Point mutations in a nanobody against a DUF3846 domain-containing protein

The target is a DUF3846 domain-containing protein, possibly just one domain of it: MAEIIKTNGTRQSVQPANGTDFTLKEMQAIVGGDIELVFLNETEIMVVNEEGKINDLAYNSAATRIFKENHPSVSDYIVGDVLVCDNKQIK

The starting nanobody, numbered sequentially rather than by an antibody scheme: QLQLVESGGGLVQAGGSLRLSCTASGSNYAMGWFRQGPGKEREFVAYITRVYLVPYYADSVKGRFTISRDNAKNTLYLQMNSLKSEDTAVYYCAALDLSRLEWAVWGKGTRVTVSS

The two are predicted to dock like this:
Amino acid sequence: MAEIIKTNGTRQSVQPANGTDFTLKEMQAIVGGDIELVFLNETEIMVVNEEGKINDLAYNSAATRIFKENHPSVSDYIVGDVLVCDNKQIK
Amino acid sequence: QLQLVESGGGLVQAGGSLRLSCTASGSNYAMGWFRQGPGKEREFVAYITRVYLVPYYADSVKGRFTISRDNAKNTLYLQMNSLKSEDTAVYYCAALDLSRLEWAVWGKGTRVTVSS
């Protein structure tokens, strides 16, 4: 299952347009810019805006919690809307 | 045109450590390390994102290897600790081209030999 996690805490279920995998353009539209692929674990990826902090995107508390749960030794935080999906949904 | 140059390989005894470096000649990319052992196919070792600097490791190296990068120097590192004979391989630096979702740029490799 894939979800958009917005900075206001809203989670929105989403499916790739082709039914199987998200394209680069779909991921860029969700995060509002160029992307980074952050592996959360063996099965899940968080797609984040790679320039979000430079562009002063809002803090995403829900995304940050998920990120820190999977990477507890990393002190960073997540900004902007993100996509969380299965690694098989990205080619 | 991006070029990647690895260094730091050599001969080391089992249990030892080595630090590999990879210097990129241009623009930053998400980067990783791969390796190819004698008679084996090339395999993934580690990946690090460009901006968030979040590492990801193959199970075979977790806890022993540490990937890092210095964006100011366009340099990727692999700190290899507790080396085993099965870590013997040519180690390759690679850069991910997100527009094609593929590892598009490769170095020539640096040899690591772990003796017992």

All structures and binding effects described here are computed predictions, and nothing has been measured.

The first mutant is L98→I, in the nanobody's CDR3 loop, where the leucine only grazes the target's L24, I35 and L37. The mutation is predicted to be tolerated, with no real change in binding. Isoleucine settles against I35 and L37, but trading one hydrophobic isomer for another probably offers little, and the starting sequence remains the baseline.

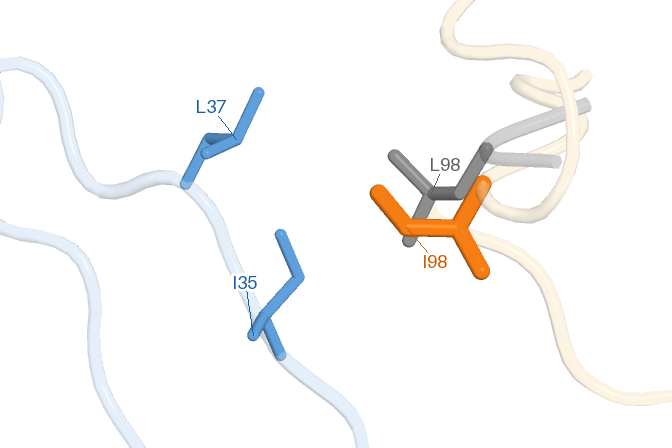
L98→I beside the target's I35 and L37, with the old side chain in gray, the new one in orange and target residues in blue. Each close-up shows one of several predicted models, with close polar atoms joined by dashes; the text follows the consensus of the predictions, so the two can differ.

R50→M changes a CDR2 arginine that hydrogen bonds through its backbone to the target's E36 and forms a salt bridge with the target's E50. Computed binding goes down. The mutant has no reliable docked structure to inspect, but methionine cannot pair with a glutamate, so the lost charge may contribute. R50 stays.

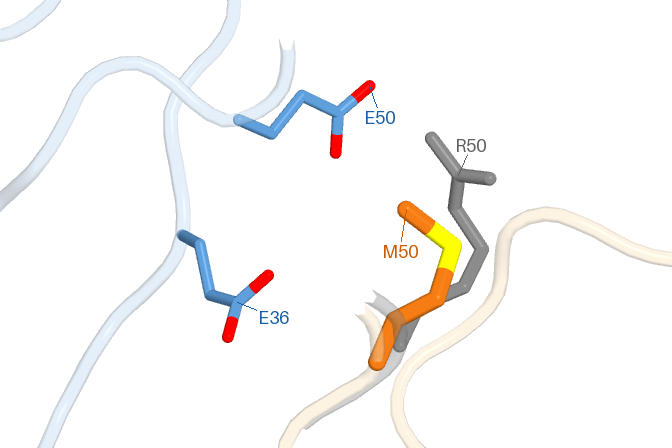
R50→M with the target's E36 and E50.

Y52→L is in the same loop. The tyrosine makes a backbone hydrogen bond to the target's E36 and rests against its V48, K53, D76 and I78. This mutation is predicted to strengthen binding, and it enters the baseline. Leucine keeps the backbone bond and gives up the side-chain packing, so the contacts do not explain the gain.

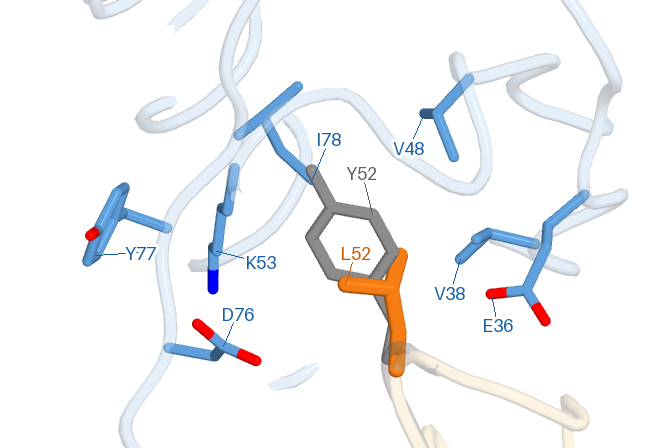
Y52→L among the target's E36, V48, K53, D76 and I78.

Next door, V51→S replaces a valine that lies against the target's E36 and E50 while its backbone bonds to E36. The predicted effect is negative, and the valine is kept. No trustworthy binding pose emerges. A plausible reason is that the smaller, polar serine covers the carbon stems of those glutamates less well.

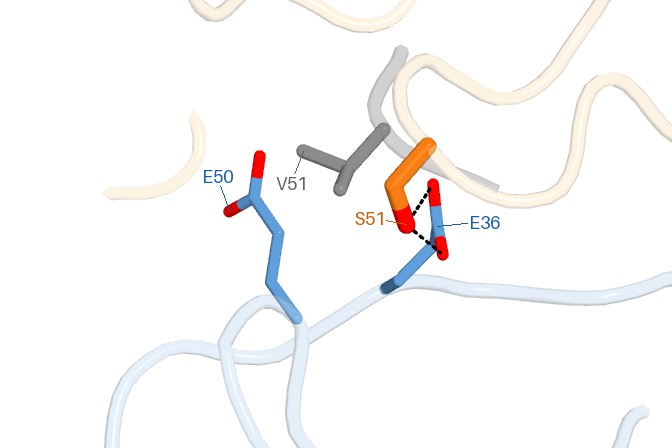
V51→S next to the target's E36 and E50.

Y56→D sits just past CDR2. In the current baseline, this tyrosine contacts the target's F39 and N41 and hydrogen bonds to the backbone of its E42. The mutation is predicted to be severely damaging and is dropped. The mutant cannot be placed with confidence, but aspartate removes the aromatic surface and would bring a negative charge near E42, which could both hurt.

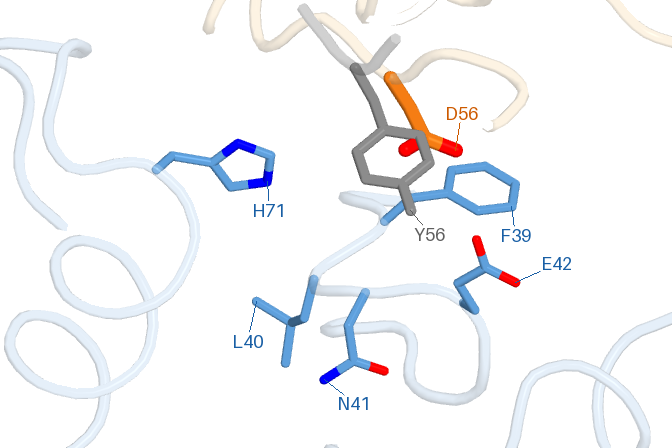
Y56→D near the target's F39, N41 and E42.

V51→S + L98→I combines two earlier mutations. The valine lies on the target's E36 and E50, and the leucine, in this baseline, on its I35 and L37. Together they are predicted to weaken binding, so neither is adopted. S51 keeps the backbone bond to E36 and adds a hydrogen bond to the backbone of E50, the nanobody's R50 picks up packing on E50, and I98 touches what leucine did. Since serine alone also lowers computed binding, the likely reading is that its new polar contact does not repay the lost valine packing.

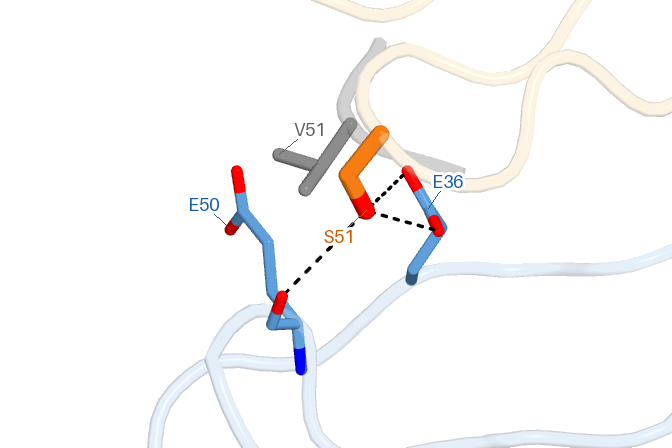
V51→S from the double mutant, with the target's E36 and E50.

Y56→V puts a small, branched hydrophobe in place of the ring that reaches the target's F39, N41 and E42. Computed binding goes down sharply, and the baseline stands. There is no dependable model of this complex. Valine is uncharged, which suggests that losing the tyrosine's size and reach is costly even without any repulsion.

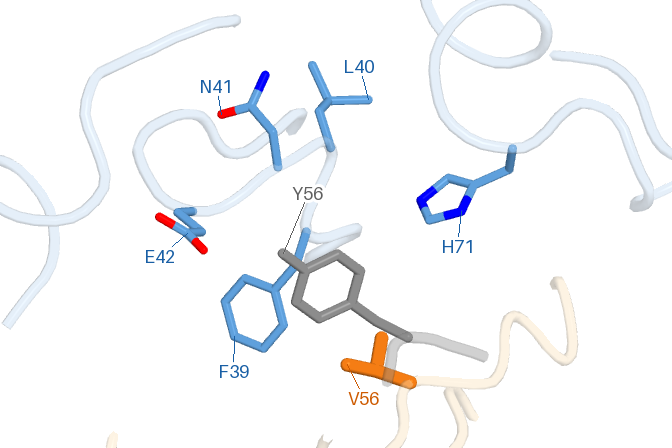
Y56→V facing the target's F39, N41 and E42.

V51→L + Y56→L alters both the valine on the target's E36 and E50 and the tyrosine on its F39, N41 and E42. The pair is predicted to diminish binding and is set aside. Its pose is uncertain, and the two effects cannot be separated, although a cost from losing the ring and hydroxyl would fit the other mutations at position 56.

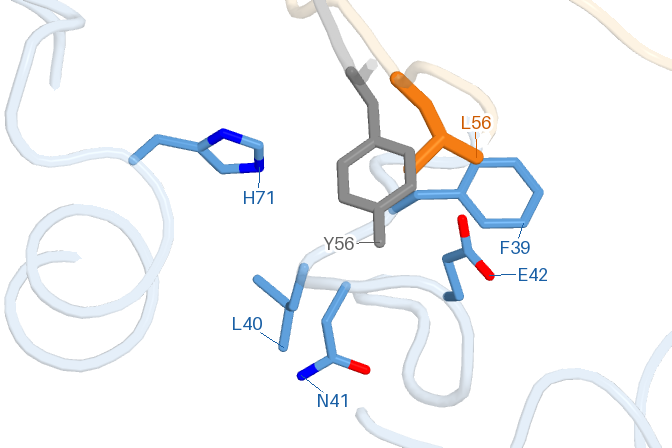
Y56→L from the double mutant, near the target's F39, N41 and E42.

V54→K changes a CDR2 valine that nestles against the target's V38, F67 and H71. The predicted effect is strongly negative, so lysine is not retained. With no convincing pose to go on, the chemical guess is that a charged amine would have to shed water to enter this largely hydrophobic patch and would get little in return.

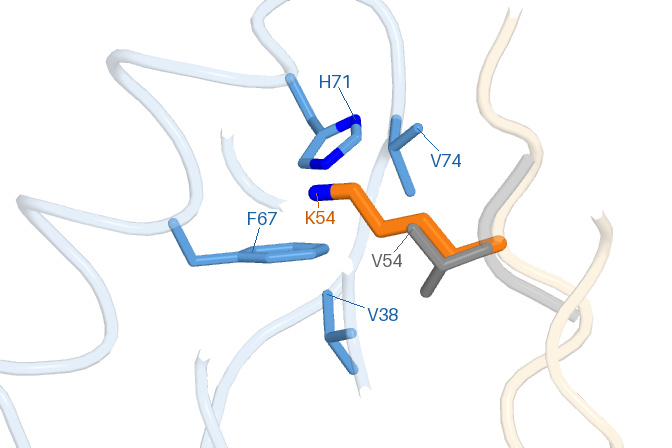
V54→K laid onto the earlier design's pose, with the target's V38, F67, H71 and V74.

Y56→M offers a long, flexible side chain where tyrosine touches the target's F39 and N41 and bonds to the E42 backbone. It is predicted to weaken binding, though less drastically than aspartate or valine, and Y56 stays. Methionine reaches F39, N41 and E42 but lacks the hydrogen bond. Its length seems to recover part of the packing without replacing a flat ring with a polar tip.

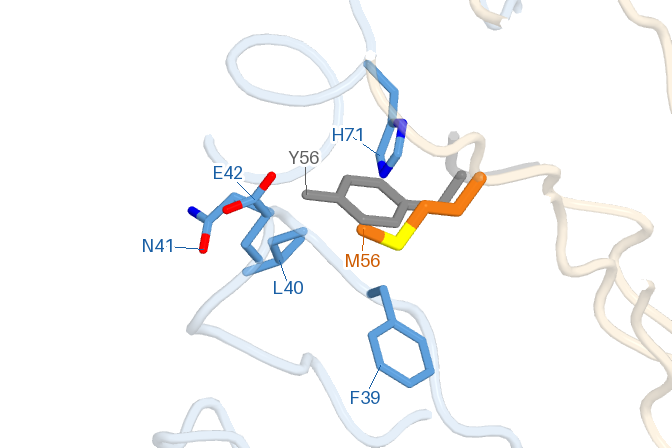
Y56→M alongside the target's F39, N41 and E42.

R50→H + L101→I involves the arginine that engages the target's E36 and E50, and a CDR3 leucine lying on its M27 and I90. Computed binding holds about level, and the baseline is unchanged. H50 keeps the backbone bond to E36 without the salt bridge, while I101 touches the target's I90 and K91. The salt bridge therefore looks dispensable here, unless isoleucine offsets its loss, and charge may not be the whole explanation for R50→M.

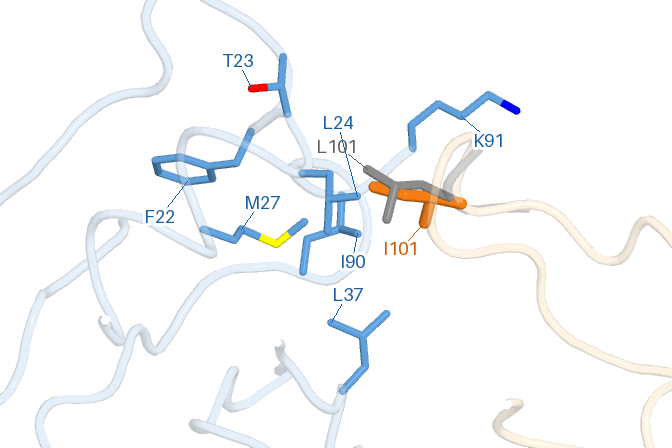
L101→I from the double mutant, among the target's M27, I90 and K91.

V54→W places a bulky aromatic side chain where valine meets the target's V38, F67 and H71. It is predicted to boost binding greatly, and W54 joins L52 in the baseline. Tryptophan keeps V38 and F67, trades H71 for the target's V74, D76 and I78, and hydrogen bonds to D76. Elsewhere, the nanobody's Y47 gains contact with the target's L37, and the target's E36 gains a hydrogen bond from T49 and packing from L52. The indole probably fills a hydrophobic surface that valine only partly covers, supplying a hydrogen bond donor without the charge of lysine.

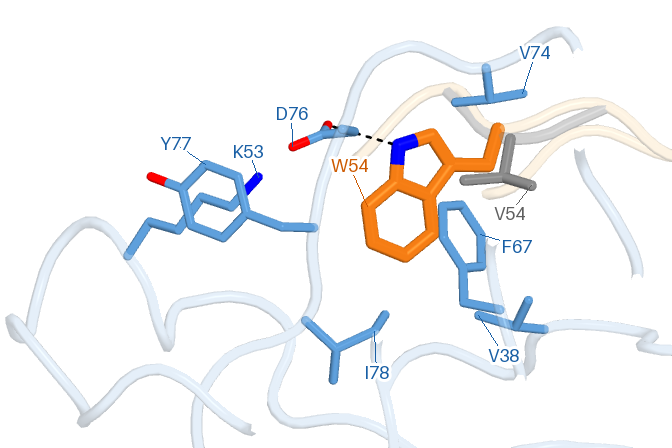
V54→W surrounded by the target's V38, F67, V74, D76 and I78.

L98→I is now made on the W54 baseline, where the leucine still lies against the target's I35 and L37. The predicted effect is neutral, so L98 remains. Isoleucine touches the same residues, suggesting that this part of the target strand accepts either branching pattern.

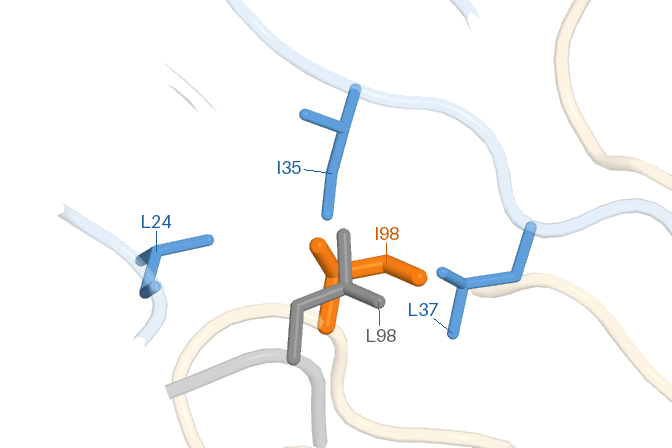
L98→I with the target's L24, I35 and L37.

L52→Y + L101→I changes both loops. L52 contacts only the target's E36, while L101 lies on its M27 and I90 and shares a backbone-to-backbone hydrogen bond with its K91. The combination is predicted to be advantageous, and both mutations are carried forward. Y52 keeps E36, packs against the target's V48, E50 and K53, and hydrogen bonds to the backbones of its N49, E50 and G52. I101 preserves the leucine's contacts, and the nanobody's F44 now reaches the target's F39.

The new contacts point toward the tyrosine, although neither mutation is tested alone on this baseline. In the starting design Y52 touches D76 and I78, which W54 now covers, so the tryptophan may steer it into a more favorable position.

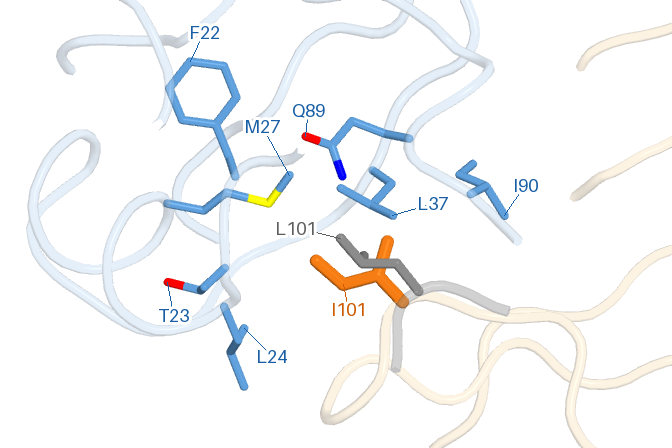
L101→I from the double mutant, near the target's L24, M27, L37 and I90.

E102→W replaces a CDR3 glutamate that leans on the target's K91. Computed binding goes down steeply, and the mutation is discarded. Tryptophan contacts the target's L37 instead. Meanwhile the nanobody's Y47 loses its packing on L37, and I101 loses both its contact with the target's I90 and its backbone bond to K91. The large ring appears to make room for itself at its neighbors' expense.

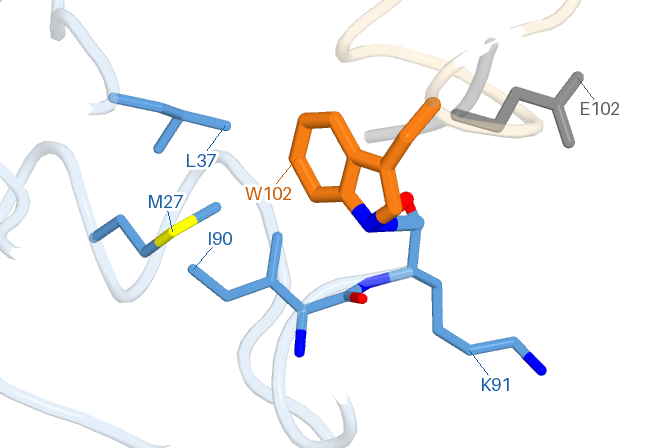
E102→W among the target's M27, L37, I90 and K91.

Y47→D + E102→Y changes that same glutamate beside the target's K91, along with a framework tyrosine that covers the target's L37 and F39 and bonds to the L37 backbone. The pair is predicted to be highly damaging, and neither is kept. No reliable pose is available to divide the blame. Aspartate would put a charge against hydrophobic residues, and tyrosine at 102 may crowd the site as tryptophan seems to.

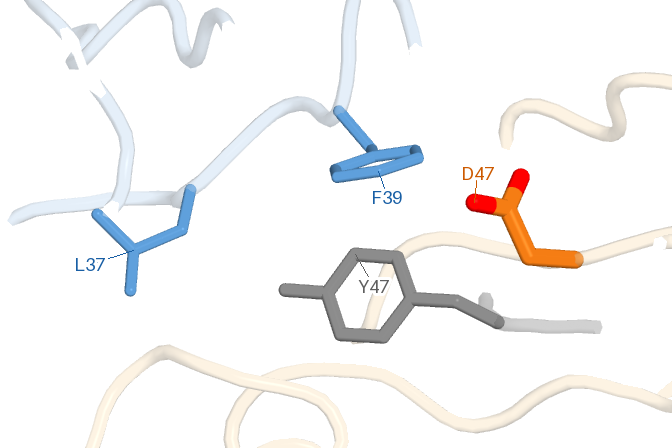
Y47→D from the double mutant, with the target's L37 and F39.

E102→M swaps the glutamate on the target's K91 for an uncharged side chain of similar length. It is predicted to be tolerated but brings no gain, so E102 stays. Methionine rests on K91 too, which suggests that a slim, flexible shape matters more here than negative charge.

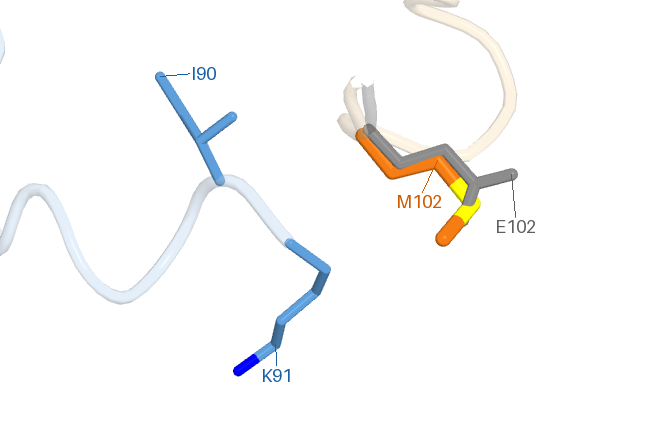
E102→M beside the target's I90 and K91.

Y52→L + L98→I replaces the tyrosine that engages the target's E36 and the stretch from V48 to K53, together with the leucine on its I35 and L37. This mutant is predicted to diminish binding and is not adopted. L52 retains only the E36 contacts, while I98 matches the leucine's. Because L98→I alone has been neutral, the loss probably comes from position 52. The same Y52→L is predicted to help when residue 54 is valine, so the preference at 52 seems to depend on its surroundings.

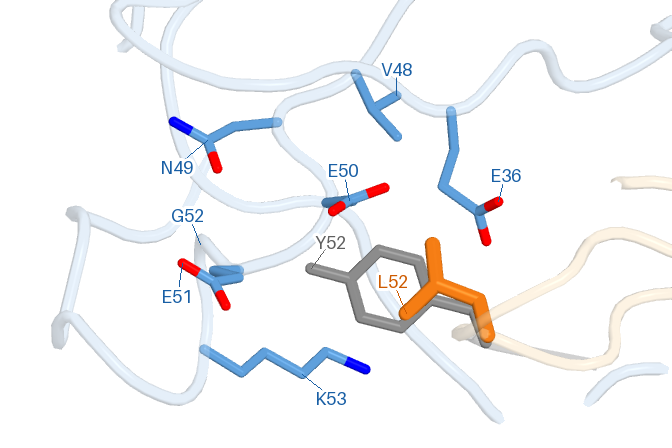
Y52→L from the double mutant, with the target's E36, V48, N49, E50, G52 and K53.

The best design overall differs from the start by V54→W + L101→I, with position 52 back at tyrosine, and is predicted to bind far more strongly, with a confidently modelled interface: QLQLVESGGGLVQAGGSLRLSCTASGSNYAMGWFRQGPGKEREFVAYITRVYLWPYYADSVKGRFTISRDNAKNTLYLQMNSLKSEDTAVYYCAALDLSRIEWAVWGKGTRVTVSS

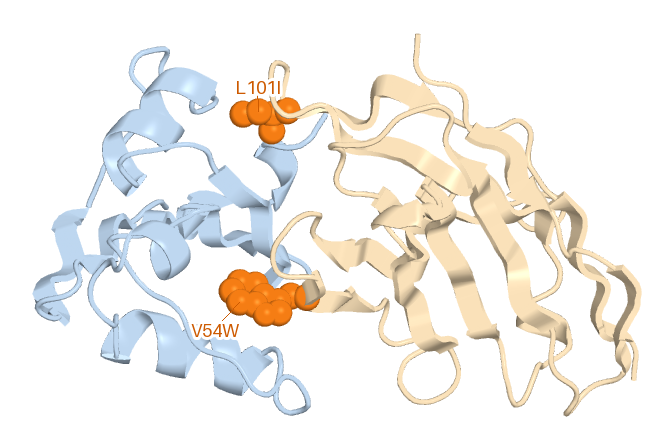
The whole final complex, with the target in pale blue, the nanobody in pale orange and the side chains that differ from the start as orange spheres.

The predictions favor a binder that follows the target's strand from I35 to N41 and covers the nearby hydrophobic surface with aromatic side chains. The clearest preference is for tryptophan at nanobody position 54, spanning the target's V38, F67, V74 and I78 and bonding to D76. Tyrosine at 56, over the target's F39 and N41, outperforms every replacement tried. With W54 present, tyrosine also appears preferable at 52, where it bonds to the target's backbone. Y47 covers the target's L37 and F39 and looks worth keeping, though it is only changed as part of a pair.

Nanobody residues 50 to 52 hold the target's E36 through their backbones, with valine favored at 51 and arginine, or possibly histidine, at 50. In CDR3, either leucine or isoleucine suits 98 and both fit at 101, while 102 takes a slender side chain such as glutamate or methionine. The predictions argue against lysine at 54, smaller or nonaromatic residues at 56, serine at 51, methionine at 50, a bulky ring at 102 and probably an acid at 47.